The target was the archaeal sulfurtransferase TusB, or possibly one domain of it. Its binding site spanned helices and neighbouring loops, with exposed hydrophobic side chains among charged ones. The binder was a nanobody of 118 residues. All structures and binding outcomes described here were computed, and none was measured in an assay.

Target sequence: MPKSAFIILKSPQELDPTHTMKRFADSKDASAILLEDGVYQALVDGPSRKLKESAHEVLVSKEDLEARGFGPSDLKAGSAVEYADIVDCIMERTERTITV

Starting nanobody: QVQLVESGGGLVRPGGSLRLSCAASGSTFSDLSFGWYRQAPGKQRELVARITRGDLTFYADSVKGRFTISRDNAKNAVYLQMNSLKPEDTAVYYCNAIDRARGYERYWGQGTQVTVSS

Folding the sequences together gives this model.
Amino acid sequence: MPKSAFIILKSPQELDPTHTMKRFADSKDASAILLEDGVYQALVDGPSRKLKESAHEVLVSKEDLEARGFGPSDLKAGSAVEYADIVDCIMERTERTITV
Amino acid sequence: QVQLVESGGGLVRPGGSLRLSCAASGSTFSDLSFGWYRQAPGKQRELVARITRGDLTFYADSVKGRFTISRDNAKNAVYLQMNSLKPEDTAVYYCNAIDRARGYERYWGQGTQVTVSS
């Protein structure tokens, strides 16, 4: 399966993105990119565990995380990254991008 | 501008309980997310609990299972129920609001002292 970046914009109250992720990629081929309210997926135990099982990397927008009152040390999954790191993932490490 | 007023702090023995309140005014309450932060002497301010506009909650590991954040939209108030208090919980507790409708502007209350001592 092609290496896929999944852009996740919705909170765990709105969406479980791992259903779509598993449909289109094995975990070794999946990169999760959390933007906007999608950053909440990495701040709660259950959703965070599902993401770690469904993707080999989880990139969390540092800007969106901090705008919501959290910092990198609050993450239960993934790493807080700059937009440049997200662009690198999309343009250099993956072959397609799917918005969930 | 959002104004936040905390109350409910005080002196309590270990194992006791306190309920902090934060009254919010000056904006549409439902547009706000809220948090409680605390700062002990000589330490950096740390996140204790946070609640989103949609009632999703987050807790620091040190308070999980003992503290409960809640909001009451009818009363324009946010609460922190603190149970099984420990001396390590001694700090000034600050209410925080973030207004998503106004570019994620941040507002802080004055703080309320919580002291847990024998």

Numbering is sequential along each chain rather than by an antibody scheme. At the start, the binder's CDR2 covered target Pro12, Gln13, Tyr40, Leu43 and Phe70, while CDR3 met target Asp37 and the stretch from Glu66 to Arg68. The framework also took part, with binder Asp61 and Lys64 paired to target Lys76 and Asp45. Every replacement was in the binder. Each mutant was made from and compared with the reference, meaning the best design up to that point.

The first mutant changed Phe58 to Tyr in CDR2, where the ring had rested on target Leu43 and Phe70. The prediction was a far looser binder than the reference. No reliable binding pose emerged, so contacts could not explain the loss, though the added hydroxyl may have been hard to fit into the existing interface.

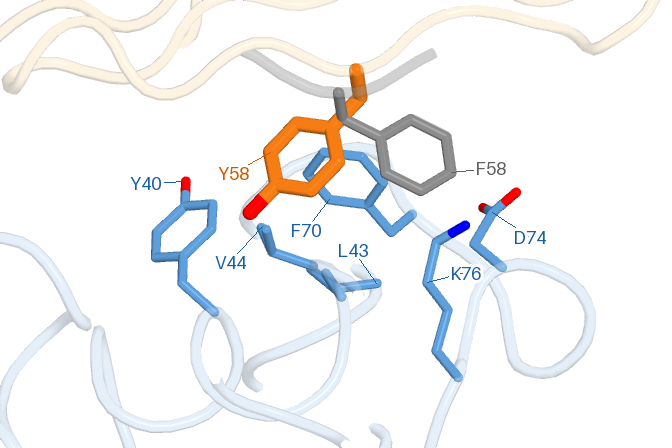
Phe58 to Tyr, with the old side chain in gray, the new one in orange, and target residues including Leu43, Phe70 and Asp74 in blue. The close-ups each come from a single predicted structure, whose polar contacts are dashed; the description keeps to bonds found in a majority of the models.

Ser33 to Asp in CDR1 came together with Thr57 to Ile in CDR2. Neither original residue had held a steady contact with the target. The computed verdict was strongly stabilizing for binding, and this mutant became the reference. Asp33 only grazed target Tyr40, Ile57 made no lasting contact, and binder Arg50 stopped packing against target Gly69. These contacts did not explain the gain, and neither replacement could be credited alone.

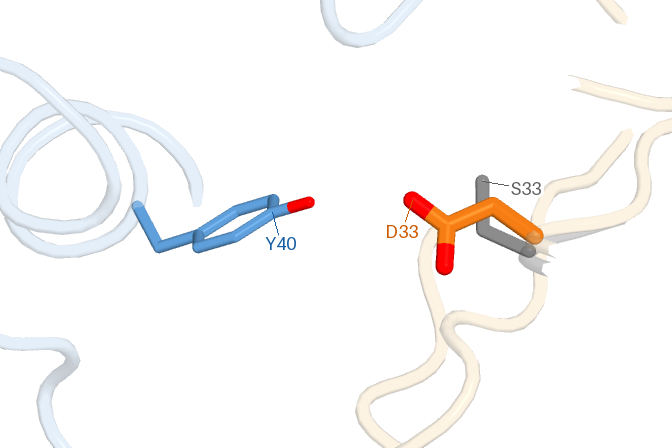
Ser33 to Asp, beside target Tyr40.

Tyr104 to Arg replaced a CDR3 ring that lay against target Ala67 and Arg68 and hydrogen-bonded to the latter. It was predicted to lower affinity and was not kept. Arg104 found no stable partner, plausibly because its positive charge was unwelcome beside target Arg68.

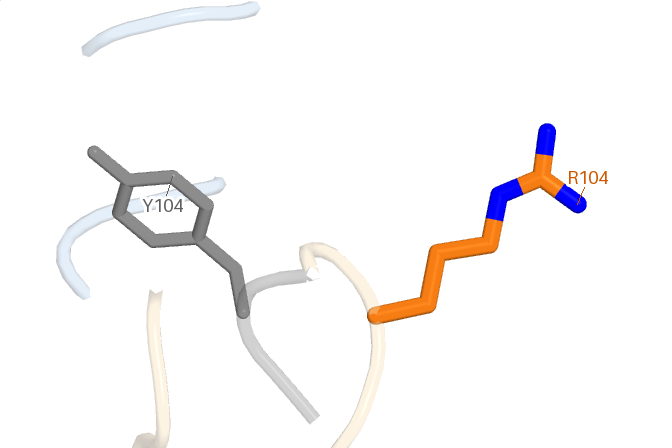
Tyr104 to Arg, with the old binder laid onto the new pose and no target residue near enough to draw.

Arg50 to Tyr was combined with Tyr104 to Phe. Arg50, in CDR2, had hydrogen-bonded to the backbone of target Arg68 and leaned on target Phe70, while Tyr104 had engaged target Ala67 and Arg68. The pair was expected to leave the nanobody far less able to bind. The modelled pose was different, with Tyr50 on target Tyr83 and Val87, and Phe104 on target Ile7 and Leu35, its backbone bonded to target Thr97. Removing the original hydrogen-bonding groups may have cost the binder its hold on the site.

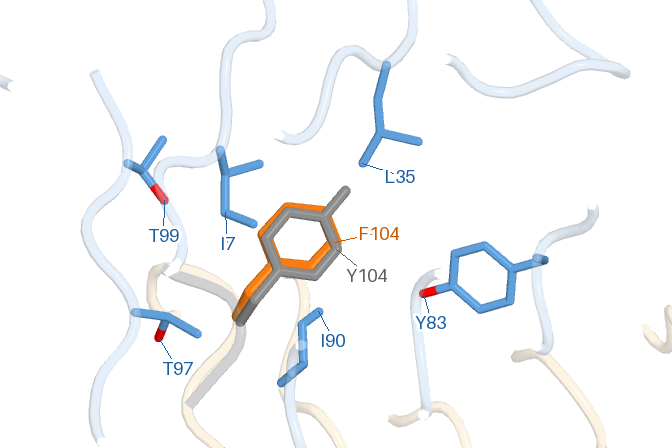
Tyr104 to Phe near target Ile7, Leu35 and Thr97, with the old binder laid onto the new pose.

Arg50 to Leu changed only the residue that reached the target's Arg68 backbone and Phe70 ring. It likely made a much looser binder, according to the prediction, and the complex could not be placed with confidence. Leucine is shorter and has no side-chain hydrogen-bond donor, which suggested that arginine's reach and polar tip both mattered.

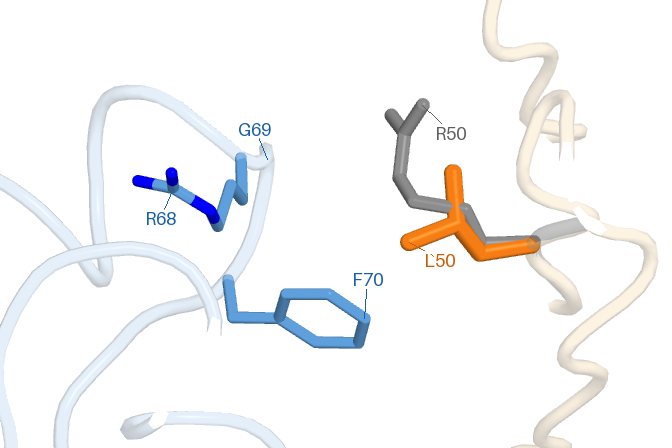
Arg50 to Leu, laid onto the earlier pose beside target Arg68, Gly69 and Phe70.

Arg106 to Lys altered a CDR3 residue that hydrogen-bonded to the backbone of target Glu66. The replacement was computed to stabilize binding, and it joined Asp33 and Ile57 in the reference. Lys106 made the same bond, so the contacts offered no explanation. Its smaller charged tip may simply have fitted more easily.

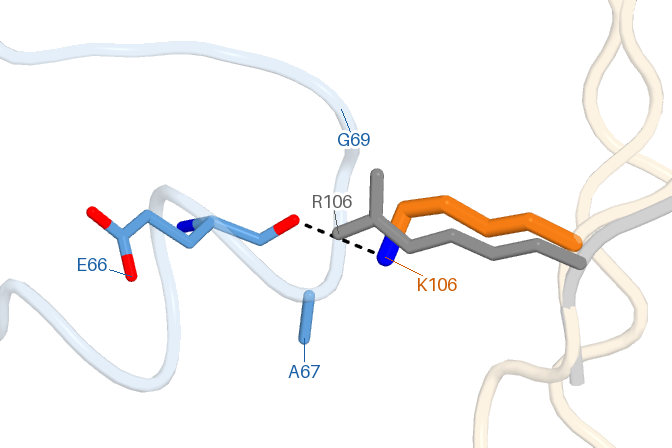
Arg106 to Lys, with target Glu66, Ala67 and Gly69.

Phe58 to Met was paired with Lys106 to Thr. In the reference, Phe58 touched target Leu43, Phe70 and Asp74, and Lys106 held the backbone of target Glu66. The mutant was modelled as affinity-lowering and was set aside. Met58 lay against target Tyr40, Leu43 and Phe70, whereas Thr106 had no steady contact, probably being too short. The loss of the ring, the bond or both could have been responsible.

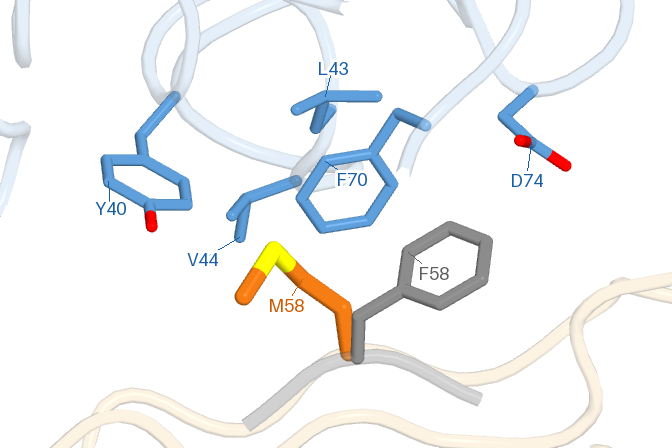
Phe58 to Met, among target Tyr40, Leu43, Phe70 and Asp74.

Leu56 to Arg changed the CDR2 residue nestled against target Pro12, Gln13 and Tyr40. The nanobody was predicted to be much less able to bind, and no dependable pose was found. A long, charged side chain was presumably a poor match for a spot shaped by proline and tyrosine rings.

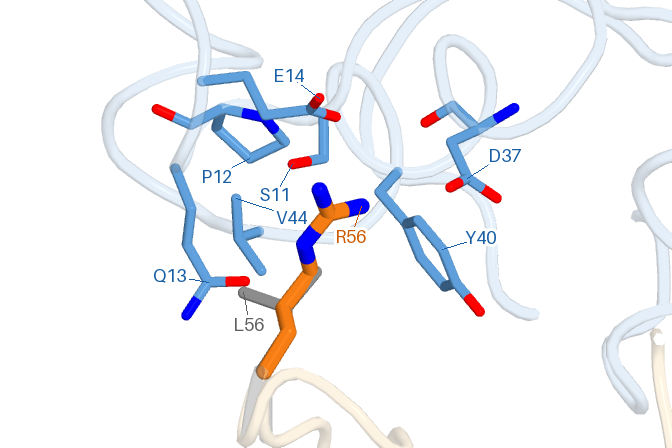
Leu56 to Arg, laid onto the earlier pose near target Pro12, Gln13 and Tyr40.

Leu56 to Ile, at that same patch, came with Lys106 to Arg, at the bond to the target's Glu66 backbone. Together they gave a far looser binder in the prediction. Ile56 kept target Gln13 and Tyr40 but lost Pro12, while Arg106 preserved the backbone bond. Restoring arginine reversed an earlier gain, and isoleucine's different branching may have added to the cost, although it was not tested alone.

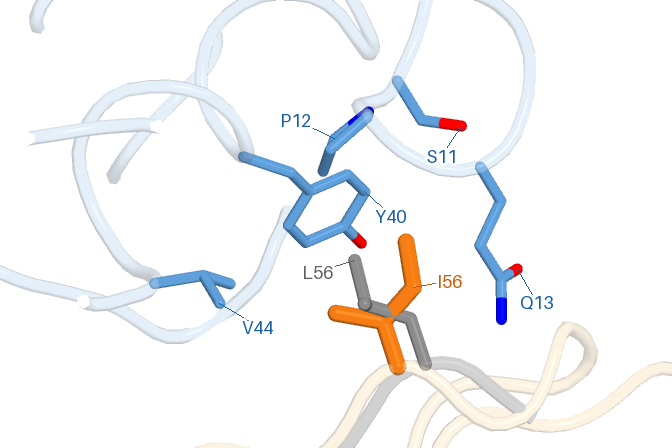
Leu56 to Ile, with target Pro12, Gln13 and Tyr40.

Thr52 to Phe and Phe58 to Tyr were made together in CDR2. Thr52 had touched target Tyr40, and Phe58 had covered target Leu43, Phe70 and Asp74. The computed effect on binding was destabilizing. Phe52 reached target Tyr40 and Phe70, Tyr58 added hydrogen bonds to target Asp74, and binder Arg53 gained salt bridges to target Glu14 and Asp37. However, binder Arg50 and Gly54 lost their bonds to target Arg68 and Gln13, and binder Leu56 left target Tyr40. The larger side chains seemed to buy new contacts at the expense of more useful ones.

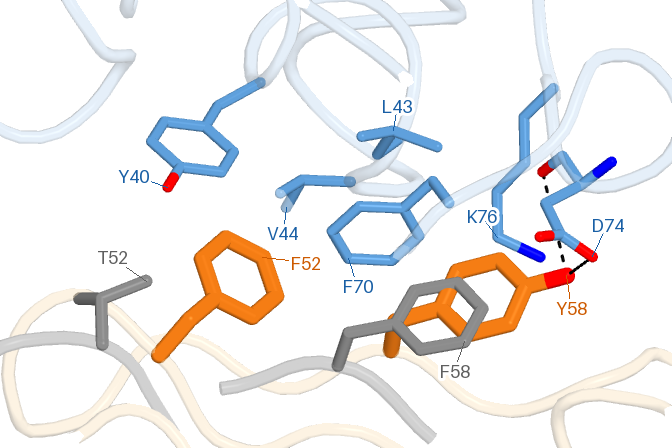
Phe58 to Tyr and Thr52 to Phe, with target Tyr40, Phe70, Asp74 and Lys76.

Tyr104 to Gln and Lys106 to Leu replaced CDR3 side chains that held the target from Glu66 to Arg68. The mutant was predicted to roughly preserve affinity, and the reference stayed as it was. The pose shifted, so that Gln104 touched target Glu36 and hydrogen-bonded to target Asp64 and Arg68, while Leu106 brushed target Ala67. Binder Asp33 gained a hydrogen bond to target Tyr40, but the framework salt bridges were lost. Gains and losses apparently cancelled.

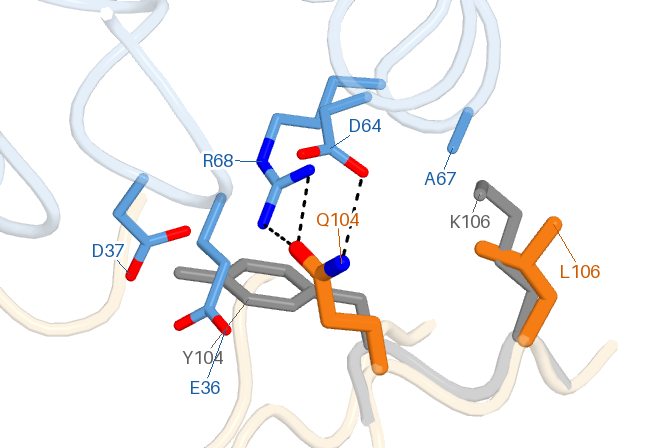
Tyr104 to Gln and Lys106 to Leu near target Glu36, Asp64, Ala67 and Arg68, with the old binder laid onto the new pose.

Ala101 to Gly trimmed a CDR3 residue that had no regular contact with the target. It was expected to leave the nanobody about as able to bind as before, and was not carried forward. Gly101 also stayed clear of the target, so the methyl group probably contributed little.

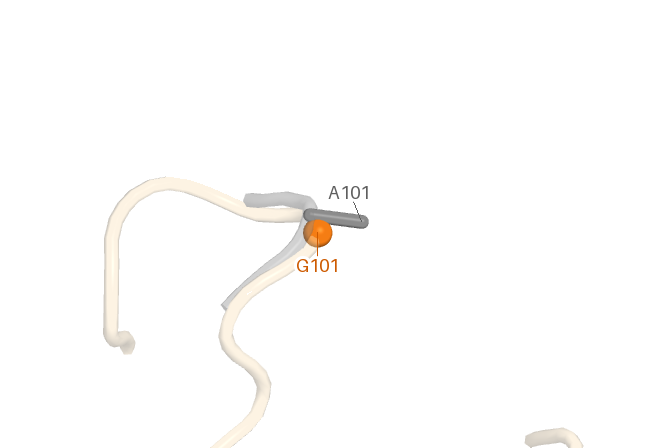
Ala101 to Gly, with no target residue near enough to draw.

Ile98 to Asp put an acid where CDR3 had packed against target Arg68. The prediction was a looser binder. Asp98 only skimmed target Ala67, Arg68 and Gly69 and formed no salt bridge, although binder Arg50 and Lys106 picked up contacts with target Gly69 and Ala67. Nonpolar packing against the target's arginine appeared to be worth more here than an opposite charge nearby.

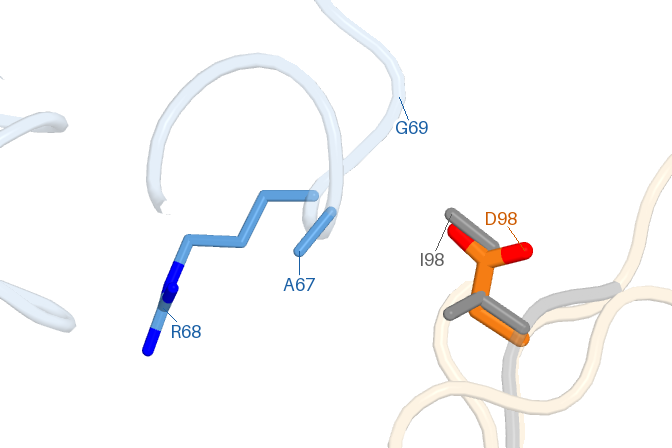
Ile98 to Asp, with target Ala67, Arg68 and Gly69.

Asp33 to Ser accompanied Lys106 to Glu. Asp33 had lightly touched target Tyr40, and Lys106 had bonded to the backbone of target Glu66. The modelled verdict was destabilizing for binding. Neither new residue held a contact. Glutamate cannot donate a hydrogen bond to a backbone carbonyl and may have been repelled by target Glu66, but its effect could not be separated from that of Ser33.

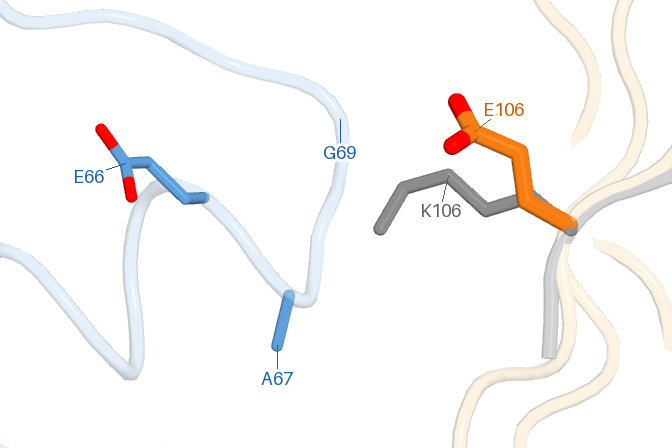
Lys106 to Glu, with target Glu66, Ala67 and Gly69.

Leu56 to Phe enlarged the side chain resting on target Pro12, Gln13 and Tyr40. Predicted affinity fell sharply. Phe56 kept those neighbours and added target Ser11 and a backbone hydrogen bond to target Gln13. Elsewhere, binder Tyr37 and Gly54 lost their bonds to target Gly69 and Gln13, and binder Arg50 came off target Phe70. The ring probably pushed the surrounding interface out of register.

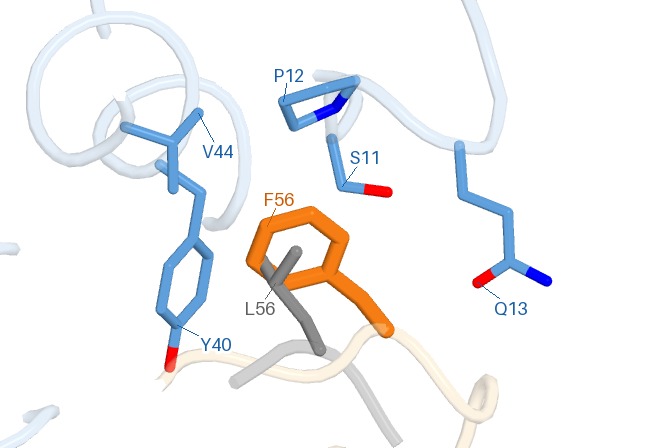
Leu56 to Phe, with target Ser11, Pro12, Gln13 and Tyr40.

Phe58 to Asn and Ile98 to Glu replaced the ring on target Leu43, Phe70 and Asp74 and the aliphatic side chain on target Arg68. The computation left this mutant far less able to bind, with no convincing pose. Making both packing residues polar likely removed too much hydrophobic contact, though their separate shares were unknown.

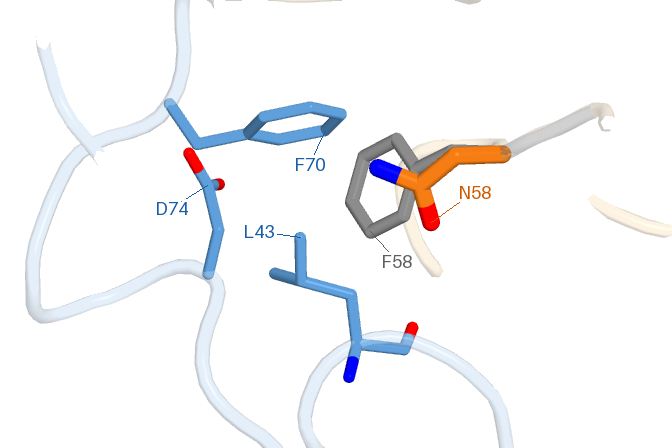
Phe58 to Asn, laid onto the earlier pose beside target Leu43, Phe70 and Asp74.

Leu56 to Ser placed a small polar residue where leucine had met target Pro12, Gln13 and Tyr40. The binder was predicted to be much looser and did not settle into a trustworthy pose. Taken with the arginine, isoleucine and phenylalanine mutants, this suggested a need for both leucine's hydrophobicity and its shape.

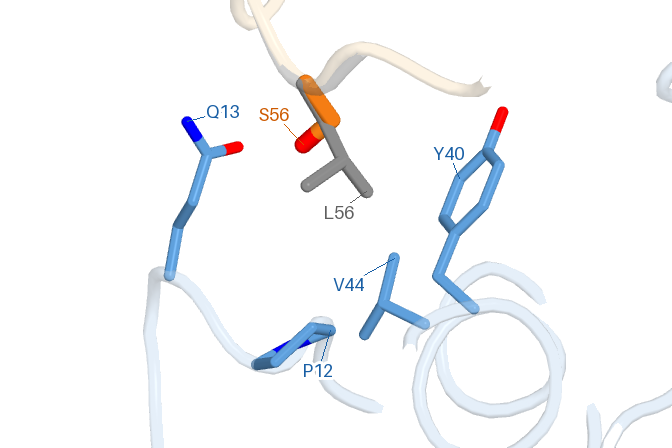
Leu56 to Ser, laid onto the earlier pose near target Pro12, Gln13, Tyr40 and Val44.

Asp33 to Leu changed the CDR1 residue at the edge of target Tyr40. It was computed to be strongly destabilizing for binding. Leu33 made the same glancing contact, leaving the loss unexplained by contacts. The position may favor a small polar or acidic residue for reasons of loop shape or charge.

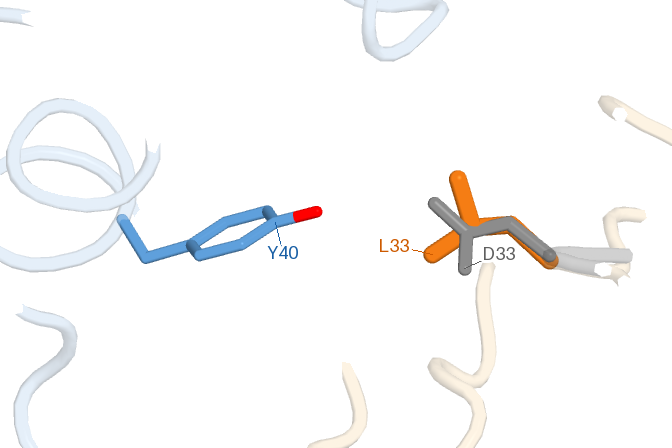
Asp33 to Leu, beside target Tyr40.

The best design overall carried Ser33 to Asp, Thr57 to Ile and Arg106 to Lys. It was predicted to bind far better than the starting nanobody, with moderate confidence in its modelled interface.

Final nanobody: QVQLVESGGGLVRPGGSLRLSCAASGSTFSDLDFGWYRQAPGKQRELVARITRGDLIFYADSVKGRFTISRDNAKNAVYLQMNSLKPEDTAVYYCNAIDRARGYEKYWGQGTQVTVSS

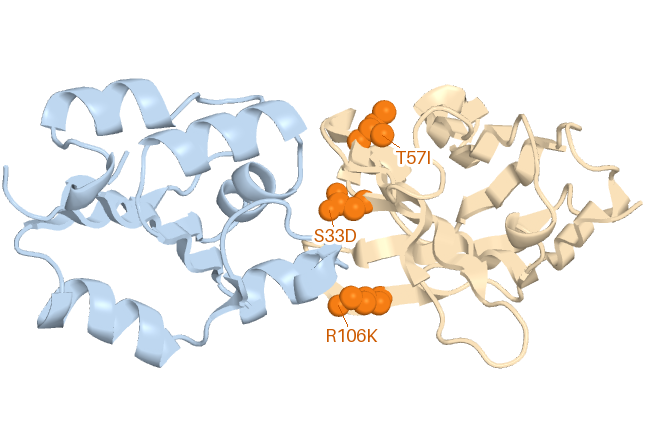
The final complex, with the target in pale blue, the binder in pale orange, and the side chains that differ from the start as orange spheres.

For this target, the predictions favored an interface carried by a closely fitted CDR2. That meant binder Leu56 against target Pro12, Gln13 and Tyr40, binder Phe58 on target Leu43 and Phe70, and binder Arg50 reaching the backbone of target Arg68. In CDR3 they favored nonpolar Ile98 and uncharged, hydrogen-bonding Tyr104 against target Arg68, with Lys106 preferred over arginine at the backbone of target Glu66. Binder Gln104 with Leu106 was a comparable alternative in a shifted pose, and position 101 tolerated glycine. Binder Asp33 and Ile57 were best kept together, despite making little direct contact.

The predictions argued against changing the size or shape of binder residue 56, and against leucine at 33 or 50, tyrosine at 58, an acid at 98 or arginine at 104. They also disfavored extra bulk in CDR2 that won new contacts while displacing the existing backbone hydrogen bonds.